Mutating a minibinder against a Rhizobium DUF982 protein

The target is a DUF982 domain-containing protein from Rhizobium, or possibly one domain of it: MNWHRSDNFAPLILVFHGQQKYRQIRSLRQMAEVLIAAWPSFDGEEYLTAAKICLDAHLGTCSVNEARIALIRAAAEANIPVITVVPAICDEQSSIVEGGASLVKGVHSA

The starting minibinder has 78 residues: MKKKEEEEEDEEDLEFLIALIQALIEVFKRRGLDKLAAKLEEILKKAEKGMSVEDAQEAVNKIIAEYREERKRKKRKK

A model of the two together, with the target as the first chain:
């Protein structure tokens, strides 16, 4: 099943304010919306990189996956927890891939 | 569907660019970088008047590169 368009990527959930303010991000448009309207801090180098790459990916000059990675880095810089969403329902074999998000935190030490 | 999809992508590209430029203007103003913000404001006006998306993208990327070079110089000098 397609994710609609080339602007989609594997979903992320950003946890703003550390409570029930969850934003699911699965496209360049949603990435831009949170960078523009919801970001808590504009001081970061990774924030500027994410905004630049989001624009470049939207216009096709870099890959959507590069934008997704840049968003994860900017969220880490701003201390925004990121959860990788697995679309499977009742997946017994999943040791919870979001539990692998703690594994992802160790892997994407970017 | 196809015709609408292609036209929607062009309009979405321009709207996306404009929204991002507006956000960057606010960022640079809050950082006290009024000269860079003014450059972005000029590009915003041109984009609203029909500047090509590709030209606007290049101009924005150039301004971001200028900011990063200034930041490196200040960090090294400080």
């Amino acid at each position: 099943m397609n994710w609609h368009r080339s602007d989609n990527f594997a979903p992320l959930i950003l946890v703003f304010h550390g409570q029930q303010k969850y934003r699911q991000i699965r496209s360049l448009r949603q990435m831009a919306e949170v960078l523009i309207a919801a970001w808590p801090s504009f001081d970061g180098e990774e924030y500027l990189t994410a905004a630049k790459i989001c624009l470049d990916a939207h216009l096709g000059t870099c890959s959507v996956n590069e934008a997704r990675i840049a968003l994860i880095r900017a969220a880490a810089e701003a201390n925004i927890p990121v959860i990788t969403v697995v679309p499977a329902i009742c997946d017994e074999q999943s040791s919870i891939v979001e539990g692998g998000a703690s594994l992802v935190k160790g892997v994407h030490s970017a | 569907m196809k015709k609408k999809e292609e036209e929607e992508e062009d309009e979405e590209d321009l709207e996306f660019l404009i929204a991002l430029i507006q956000a960057l203007i606010e960022v640079f103003k809050r950082r006290g970088l009024d000269k860079l913000a003014a450059k972005l404001e000029e590009i915003l006006k041109k984009a609203e008047k029909g500047m090509s998306v590709e030209d606007a993208q290049e101009a924005v990327n150039k301004i971001i590169a200028e900011y990063r070079e200034e930041r490196k110089r200040k960090k090294r000098k400080k």

Every structure here is predicted, and every binding outcome is inferred from those structures rather than measured.

The site is mostly helical. Target Leu28, Ala32, Leu35, Ile36, Tyr47, Leu48, Ala51, Cys54, Leu55 and Leu59 offer a largely nonpolar surface. Its polar groups include Glu45, Thr49, Lys52, Asp56, His58 and Thr61, and a loop contributes Phe42, Asp43 and Gly44.

The binder meets this site with helices 1 and 3. Helix 1 lays Phe16, Leu17, Leu20 and Val27 against the nonpolar surface, while helix 3 adds packing and makes polar contacts through Gln57, Asn61, Arg68 and Arg71. Each step mutates the baseline, meaning the best binder so far, and is judged against it.

Step 1. For the p.Ala19Gly variant, binding to the target probably persists about unchanged. Binder Ala19 only grazes target Ile36, and glycine does the same, so the methyl group appears to contribute little. The starting design remains the baseline.

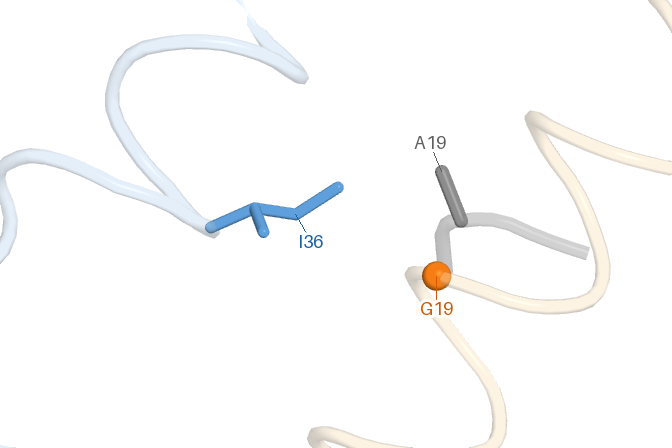
The p.Ala19Gly mutation beside target Ile36, with the old side chain in gray, the new residue in orange and the target in blue. The close-ups each come from a single predicted structure, whose polar contacts are dashed; the text goes by what most predictions agree on, which may be fewer bonds.

Step 2. Combining p.Glu5Trp, p.Arg30Asn, p.Tyr67Ala and p.Arg71Gln is a probable wash for predicted binding. Binder position 5 has no stable target contact either way. Position 30 lets go of target Phe42, position 67 now only brushes target Leu48, and position 71 loses its salt bridge to target Glu45. Binder Phe16 also slips off target Leu28. Binder Lys72 picks up the bridge to Glu45, which may offset some of these losses. None of the mutations is kept.

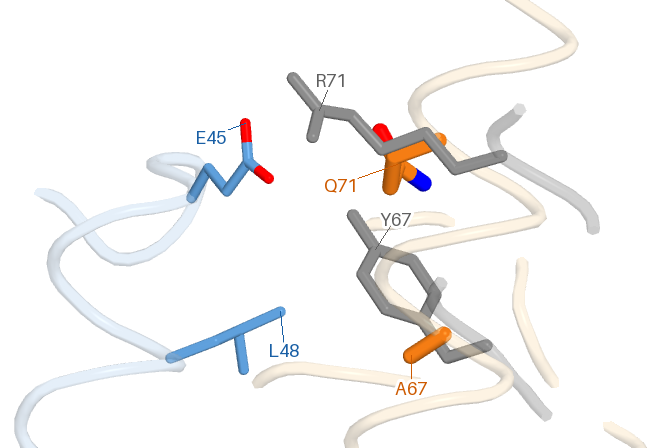
The p.Tyr67Ala and p.Arg71Gln mutations with target Glu45 and Leu48.

Step 3. Following p.Leu24Glu, predicted affinity stays near that of the baseline. Binder Leu24 hardly reaches target Leu48, whereas glutamate rests against target Leu48 and Ala51 and hydrogen bonds to the backbone of Lys52. The cost of drawing a charged group out of water may cancel the benefit of these contacts. Leucine stays.

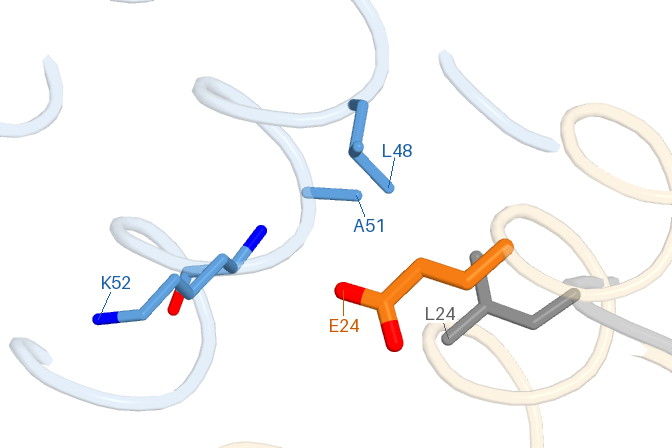
The p.Leu24Glu mutation with target Leu48, Ala51 and Lys52.

Step 4. For the p.Leu20Met variant, binding is predicted to improve. Binder Leu20 lies against target Ala51 and Leu55, and methionine keeps both while extending to Ala32. Its longer, unbranched side chain plausibly fills the space above the small target alanines without bringing in a charge. This variant becomes the baseline.

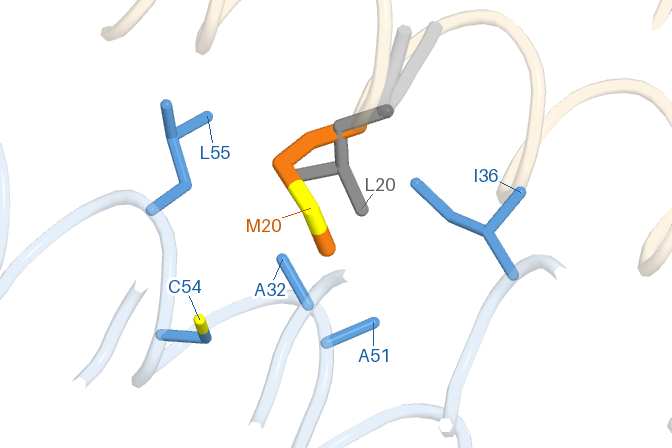
The p.Leu20Met mutation with target Ala32, Ile36, Ala51, Cys54 and Leu55.

Step 5. Together, p.Phe16Met, p.Glu26Leu, p.Val53Tyr and p.Gln57Pro bring a large predicted impairment. Binder Met16 keeps target Ala32 and His58 and adds Arg29, but loses Leu28, Cys54 and Leu55. Binder Leu26 still meets target Phe42, while Tyr53 gives up target Leu59. Binder Pro57 loses the hydrogen bonds to target Asp56 and Thr61, and proline can also distort a helix. The damage cannot be assigned to one mutation, and the set is dropped.

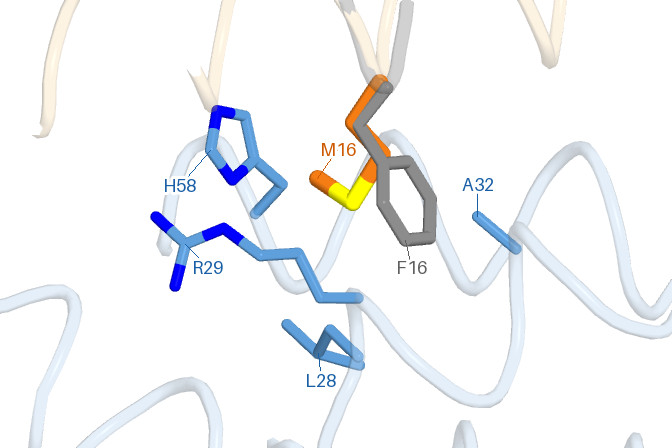
The p.Phe16Met mutation with target Leu28, Arg29, Ala32 and His58, the old binder superimposed on the new pose.

Step 6. Following p.Phe16Gln alone, predicted affinity decreases sharply. The ring of binder Phe16 spans target Leu28, Ala32, Cys54, Leu55 and His58, whereas glutamine holds only His58. Its new hydrogen bond to that histidine appears to be a poor exchange for broad nonpolar packing. The baseline keeps phenylalanine.

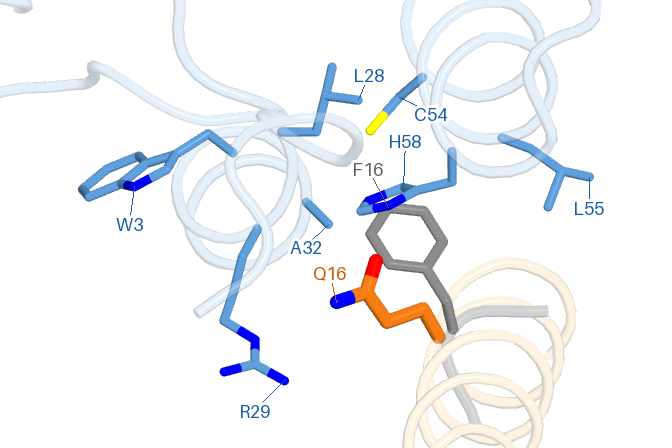
The p.Phe16Gln mutation with target Trp3, Leu28, Arg29, Ala32, Cys54, Leu55 and His58.

Step 7. For the p.Val53Ala variant, modelled binding deteriorates. Binder Val53 sits against target Leu59, which the shorter alanine scarcely reaches. Farther away, binder Met20 loses target Leu55 and binder Phe28 loses target Leu48, suggesting that valine helps seat the wider interface. Valine is retained.

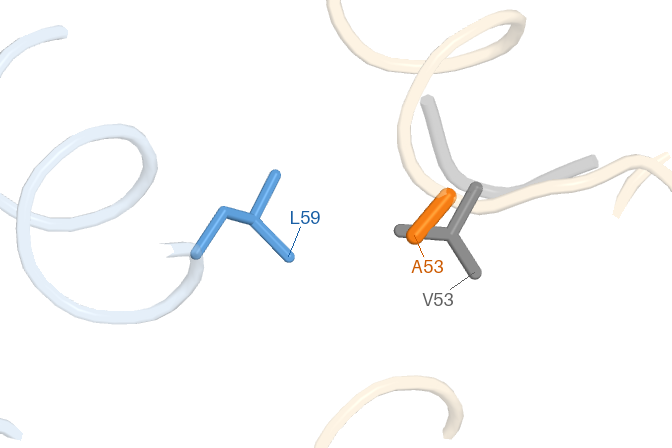
The p.Val53Ala mutation with target Leu59.

Step 8. The prediction for p.Glu9Gln is a probable wash. Glutamine preserves the packing and hydrogen bond that binder Glu9 makes with target His4, but it lacks the charge for the salt bridge to target Arg5. That bridge seems dispensable, although a new one between binder Arg68 and target Glu45 may compensate. The baseline is unchanged.

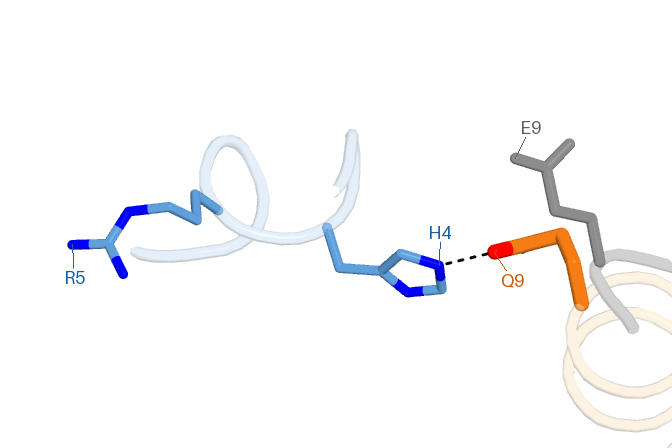
The p.Glu9Gln mutation with target His4 and Arg5.

Step 9. Following p.Arg68Leu, computed affinity decreases. Binder Arg68 hydrogen bonds to target Thr49, which a leucine side chain cannot do, and the replacement leans on the charged target Glu45 instead. Among other shifts, binder Met20 gains target Ile36 but loses Leu55. A nonpolar residue seems ill suited to this polar patch, and the mutation is dropped.

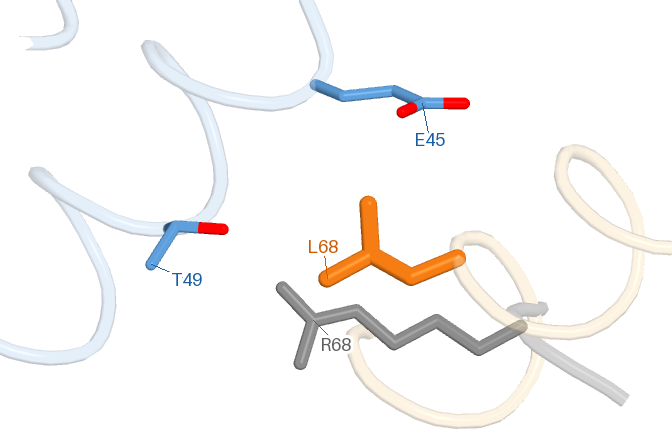
The p.Arg68Leu mutation with target Glu45 and Thr49.

Step 10. For the p.Phe28Trp variant, binding is predicted to deteriorate greatly. Both rings contact target Leu48, but with tryptophan, binder Met20 loses target Leu55, and binder Arg30 and Arg31 lose their contacts with target Phe42. The larger ring may push helix 1 out of its close fit. Phenylalanine stays.

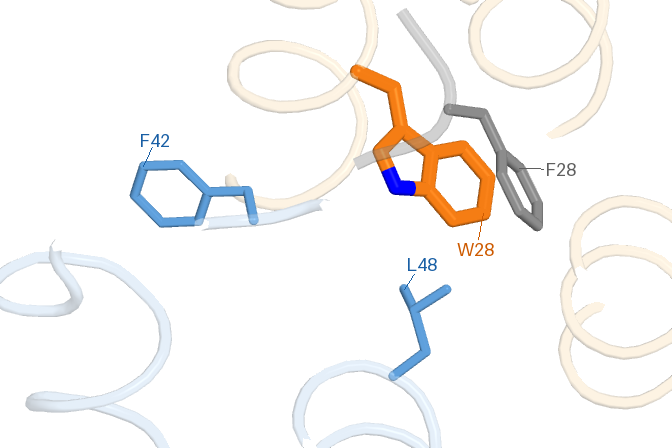
The p.Phe28Trp mutation with target Phe42 and Leu48.

Step 11. With p.Asp13Gln, the predicted outcome is an impairment. Binder Asp13 forms a salt bridge with target Arg5, hydrogen bonds to His58 and touches Leu59. Glutamine retains only the Leu59 contact, so the short, charged side chain probably suits these polar partners better. The baseline keeps aspartate.

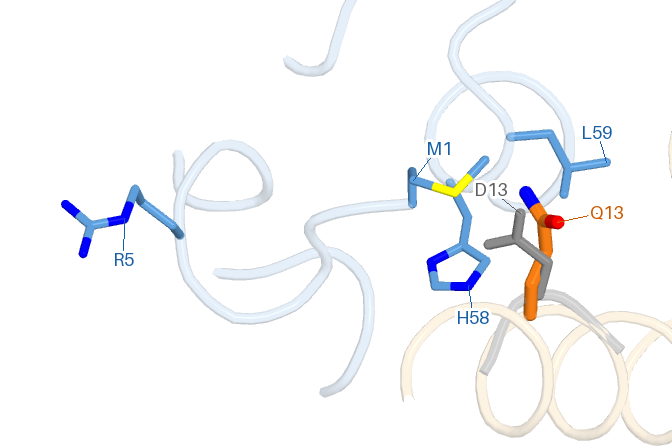
The p.Asp13Gln mutation with target Met1, Arg5, His58 and Leu59.

Step 12. Following p.Glu7Ile, p.Glu9Leu, p.Arg31Met and p.Arg68Asp, predicted affinity falls steeply. The variant cannot be placed reliably on the target, so its contacts are unknown. In the baseline, binder Glu7 has no lasting contact, Glu9 engages target His4 and Arg5, and Arg68 bonds to target Thr49. Binder Arg31 bonds to the backbone of target Phe42 and Gly44 and pairs with Glu45. Removing positive charges and adding a negative one near this acidic region could be responsible, but no mutation is isolated. All are discarded.

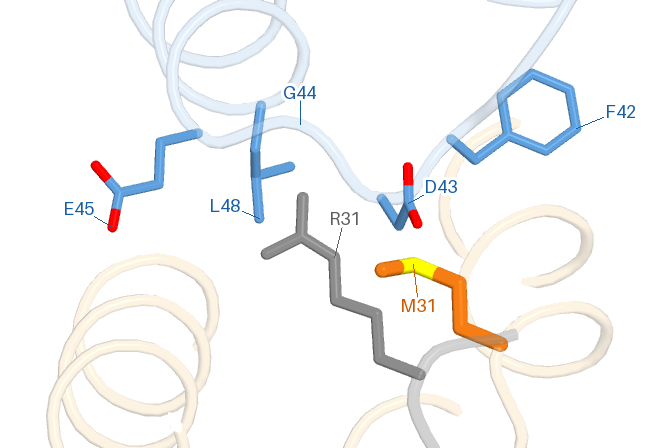
The p.Arg31Met mutation with target Phe42, Asp43, Gly44, Glu45 and Leu48.

Step 13. For the variant carrying p.Ala19Val, p.Arg31Tyr, p.Tyr67Arg and p.Arg71Glu, modelled binding deteriorates severely. Again the pose is too uncertain to read. Binder Ala19 only skims target Ile36 in the baseline, but binder Arg31, Tyr67 and Arg71 all engage target Glu45, which a glutamate at position 71 could repel. Steps 12 and 13 both remove Arg31, which hints at its importance without proving it. The baseline stands.

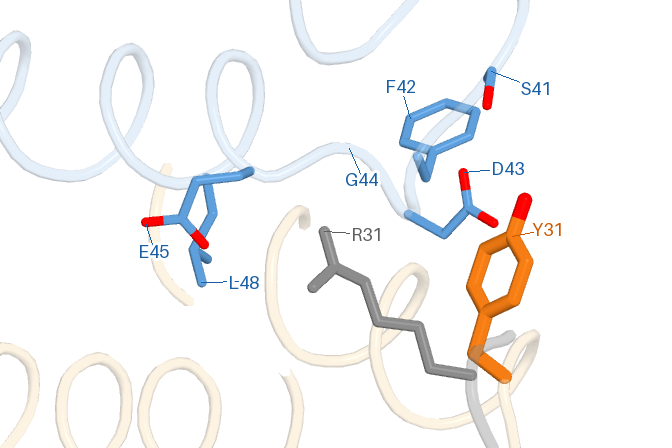
The p.Arg31Tyr mutation with target Ser41, Phe42, Asp43, Gly44, Glu45 and Leu48.

Step 14. The prediction for p.Leu24Met is a probable improvement. Binder Leu24 only brushes target Leu48 and Ala51, whereas methionine settles against Leu48 and Lys52. Binder Met20 gains target Ile36 and binder Val27 gains target Leu48, although binder Arg31 loses its bonds to the backbone of target Phe42 and Gly44. Read alongside the glutamate of step 3, this suggests that extra reach pays here when the side chain is nonpolar. Met24 joins Met20 in the baseline.

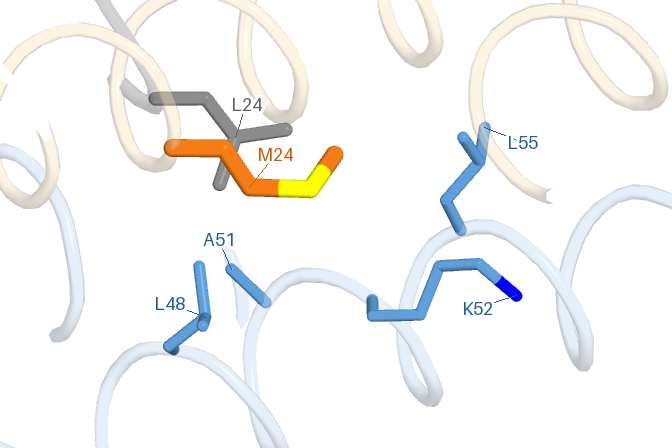
The p.Leu24Met mutation with target Leu48, Ala51, Lys52 and Leu55.

Step 15. Following p.Phe28His, predicted affinity decreases relative to the new baseline. Histidine still contacts target Leu48 and nothing is lost elsewhere, so the contacts do not explain the decline. With tryptophan also disfavored, the position may need both the size and the nonpolar character of phenylalanine, which is retained.

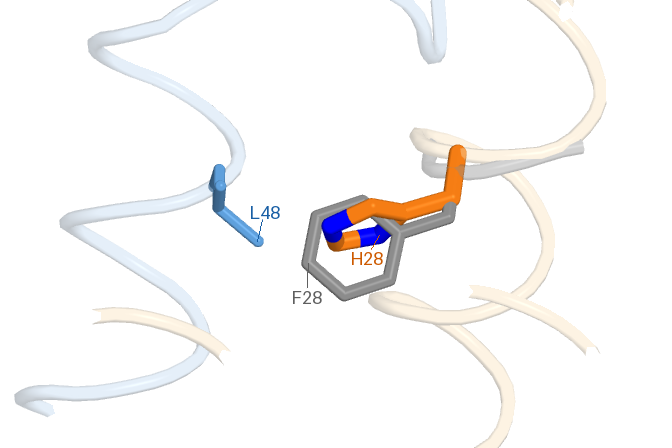
The p.Phe28His mutation with target Leu48.

Step 16. For the variant combining p.Asp13Gln, p.Ala23Val, p.Glu26Arg and p.Gln57Tyr, binding is predicted to improve. Where binder Ala23 meets only target Tyr47, valine also reaches Leu35, Ile36 and Ala51. Binder Arg26 keeps target Phe42, lies along Ile36 and hydrogen bonds to its backbone. Binder Tyr57 preserves the hydrogen bonds to target Asp56 and Thr61 while spreading its ring over those residues, Leu55 and Leu59. Binder Gln13 loses the bond to target His58. Since that mutation is unfavorable alone in step 11, the others probably outweigh it, though their shares are unknown. All four enter the baseline.

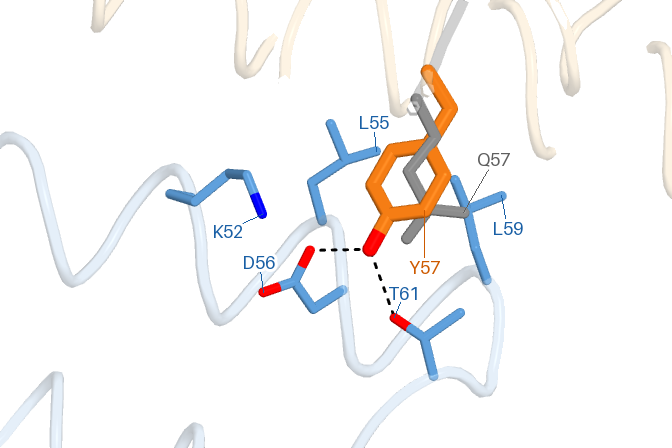
The p.Gln57Tyr mutation with target Lys52, Leu55, Asp56, Leu59 and Thr61.

Step 17. The p.Lys74Arg mutation is predicted to be a wash. Neither side chain makes a lasting contact with the target, and the charge is conserved. A new contact between binder Glu12 and target Trp3 brings no evident benefit, so lysine stays.

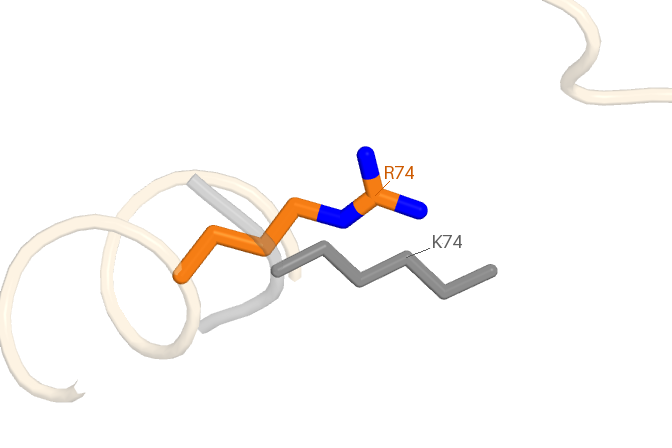
The p.Lys74Arg mutation, with no target residue near enough to be drawn.

Step 18. Following p.Arg71Lys, computed affinity is roughly maintained. Lysine keeps the salt bridge that binder Arg71 makes with target Glu45 and also lies against that residue. Step 2 tolerates glutamine here among other changes, so this particular bridge may matter little. The baseline is unchanged.

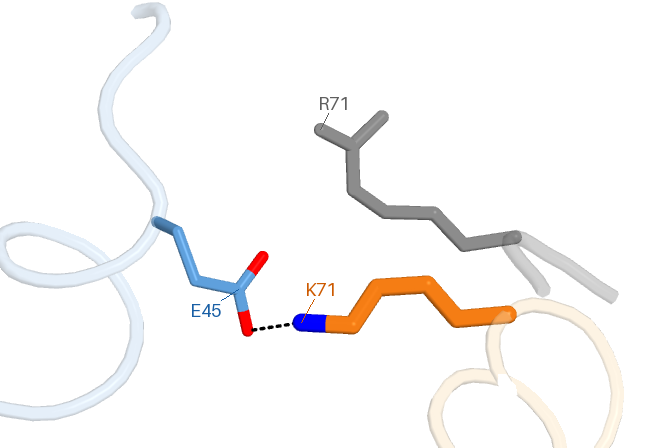
The p.Arg71Lys mutation with target Glu45.

Step 19. For the p.Arg31Lys variant, binding is expected to persist about unchanged. Lysine keeps the hydrogen bond from binder position 31 to the backbone of target Asp43, and trades packing against that residue for a salt bridge with target Glu45. Either positive side chain seems to suit this acidic region. Arginine is retained.

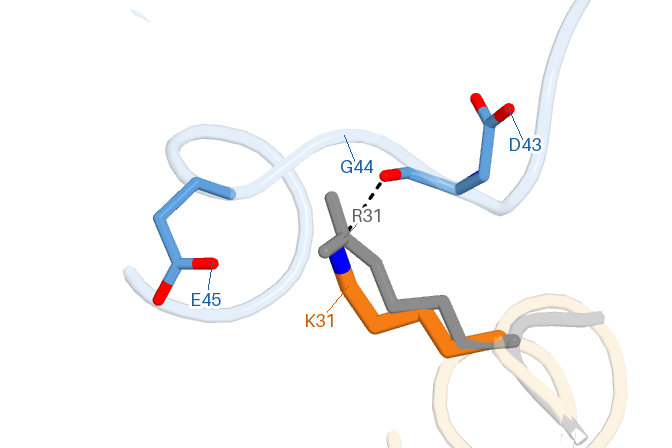
The p.Arg31Lys mutation with target Asp43, Gly44 and Glu45.

The best design is the baseline set in step 16, which carries p.Asp13Gln, p.Leu20Met, p.Ala23Val, p.Leu24Met, p.Glu26Arg and p.Gln57Tyr. It is predicted to bind far better than the starting design, and its interface is modelled with confidence.

Its sequence is: MKKKEEEEEDEEQLEFLIAMIQVMIRVFKRRGLDKLAAKLEEILKKAEKGMSVEDAYEAVNKIIAEYREERKRKKRKK

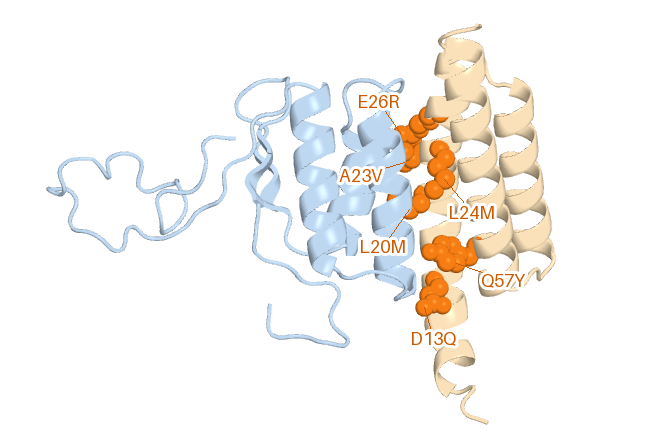
The whole final complex, with the target in pale blue, the binder in pale orange and the side chains that differ from the start as orange spheres.

Against this target, the predictions favor close nonpolar packing from binder helix 1. Phenylalanine at position 16 covers the target surface around Leu28, Cys54 and Leu55. Methionines at positions 20 and 24, each favorable as a single mutation, extend the coverage toward target Ala32, Leu48 and Lys52. Binder position 28 prefers phenylalanine to the larger or more polar rings tried. On helix 3, valine at position 53 covers target Leu59 better than alanine does. Binder Val23, Arg26 and Tyr57 broaden the interface, but are supported only as a group.

At the polar parts of the site, the predictions favor arginine or lysine at binder position 31, near target Asp43 and Glu45, and arginine over leucine at position 68. Tested alone, aspartate is preferred at position 13, even though the best design carries glutamine. Binder positions 9, 19, 71 and 74 tolerate the conservative changes tried.

The predictions argue against replacing the rings of binder Phe16 and Phe28 with the residues tried here, against shrinking Val53 and, on the weaker evidence of combined mutations, against putting proline in helix 3 or swapping several positive side chains for neutral and acidic ones near target Glu45.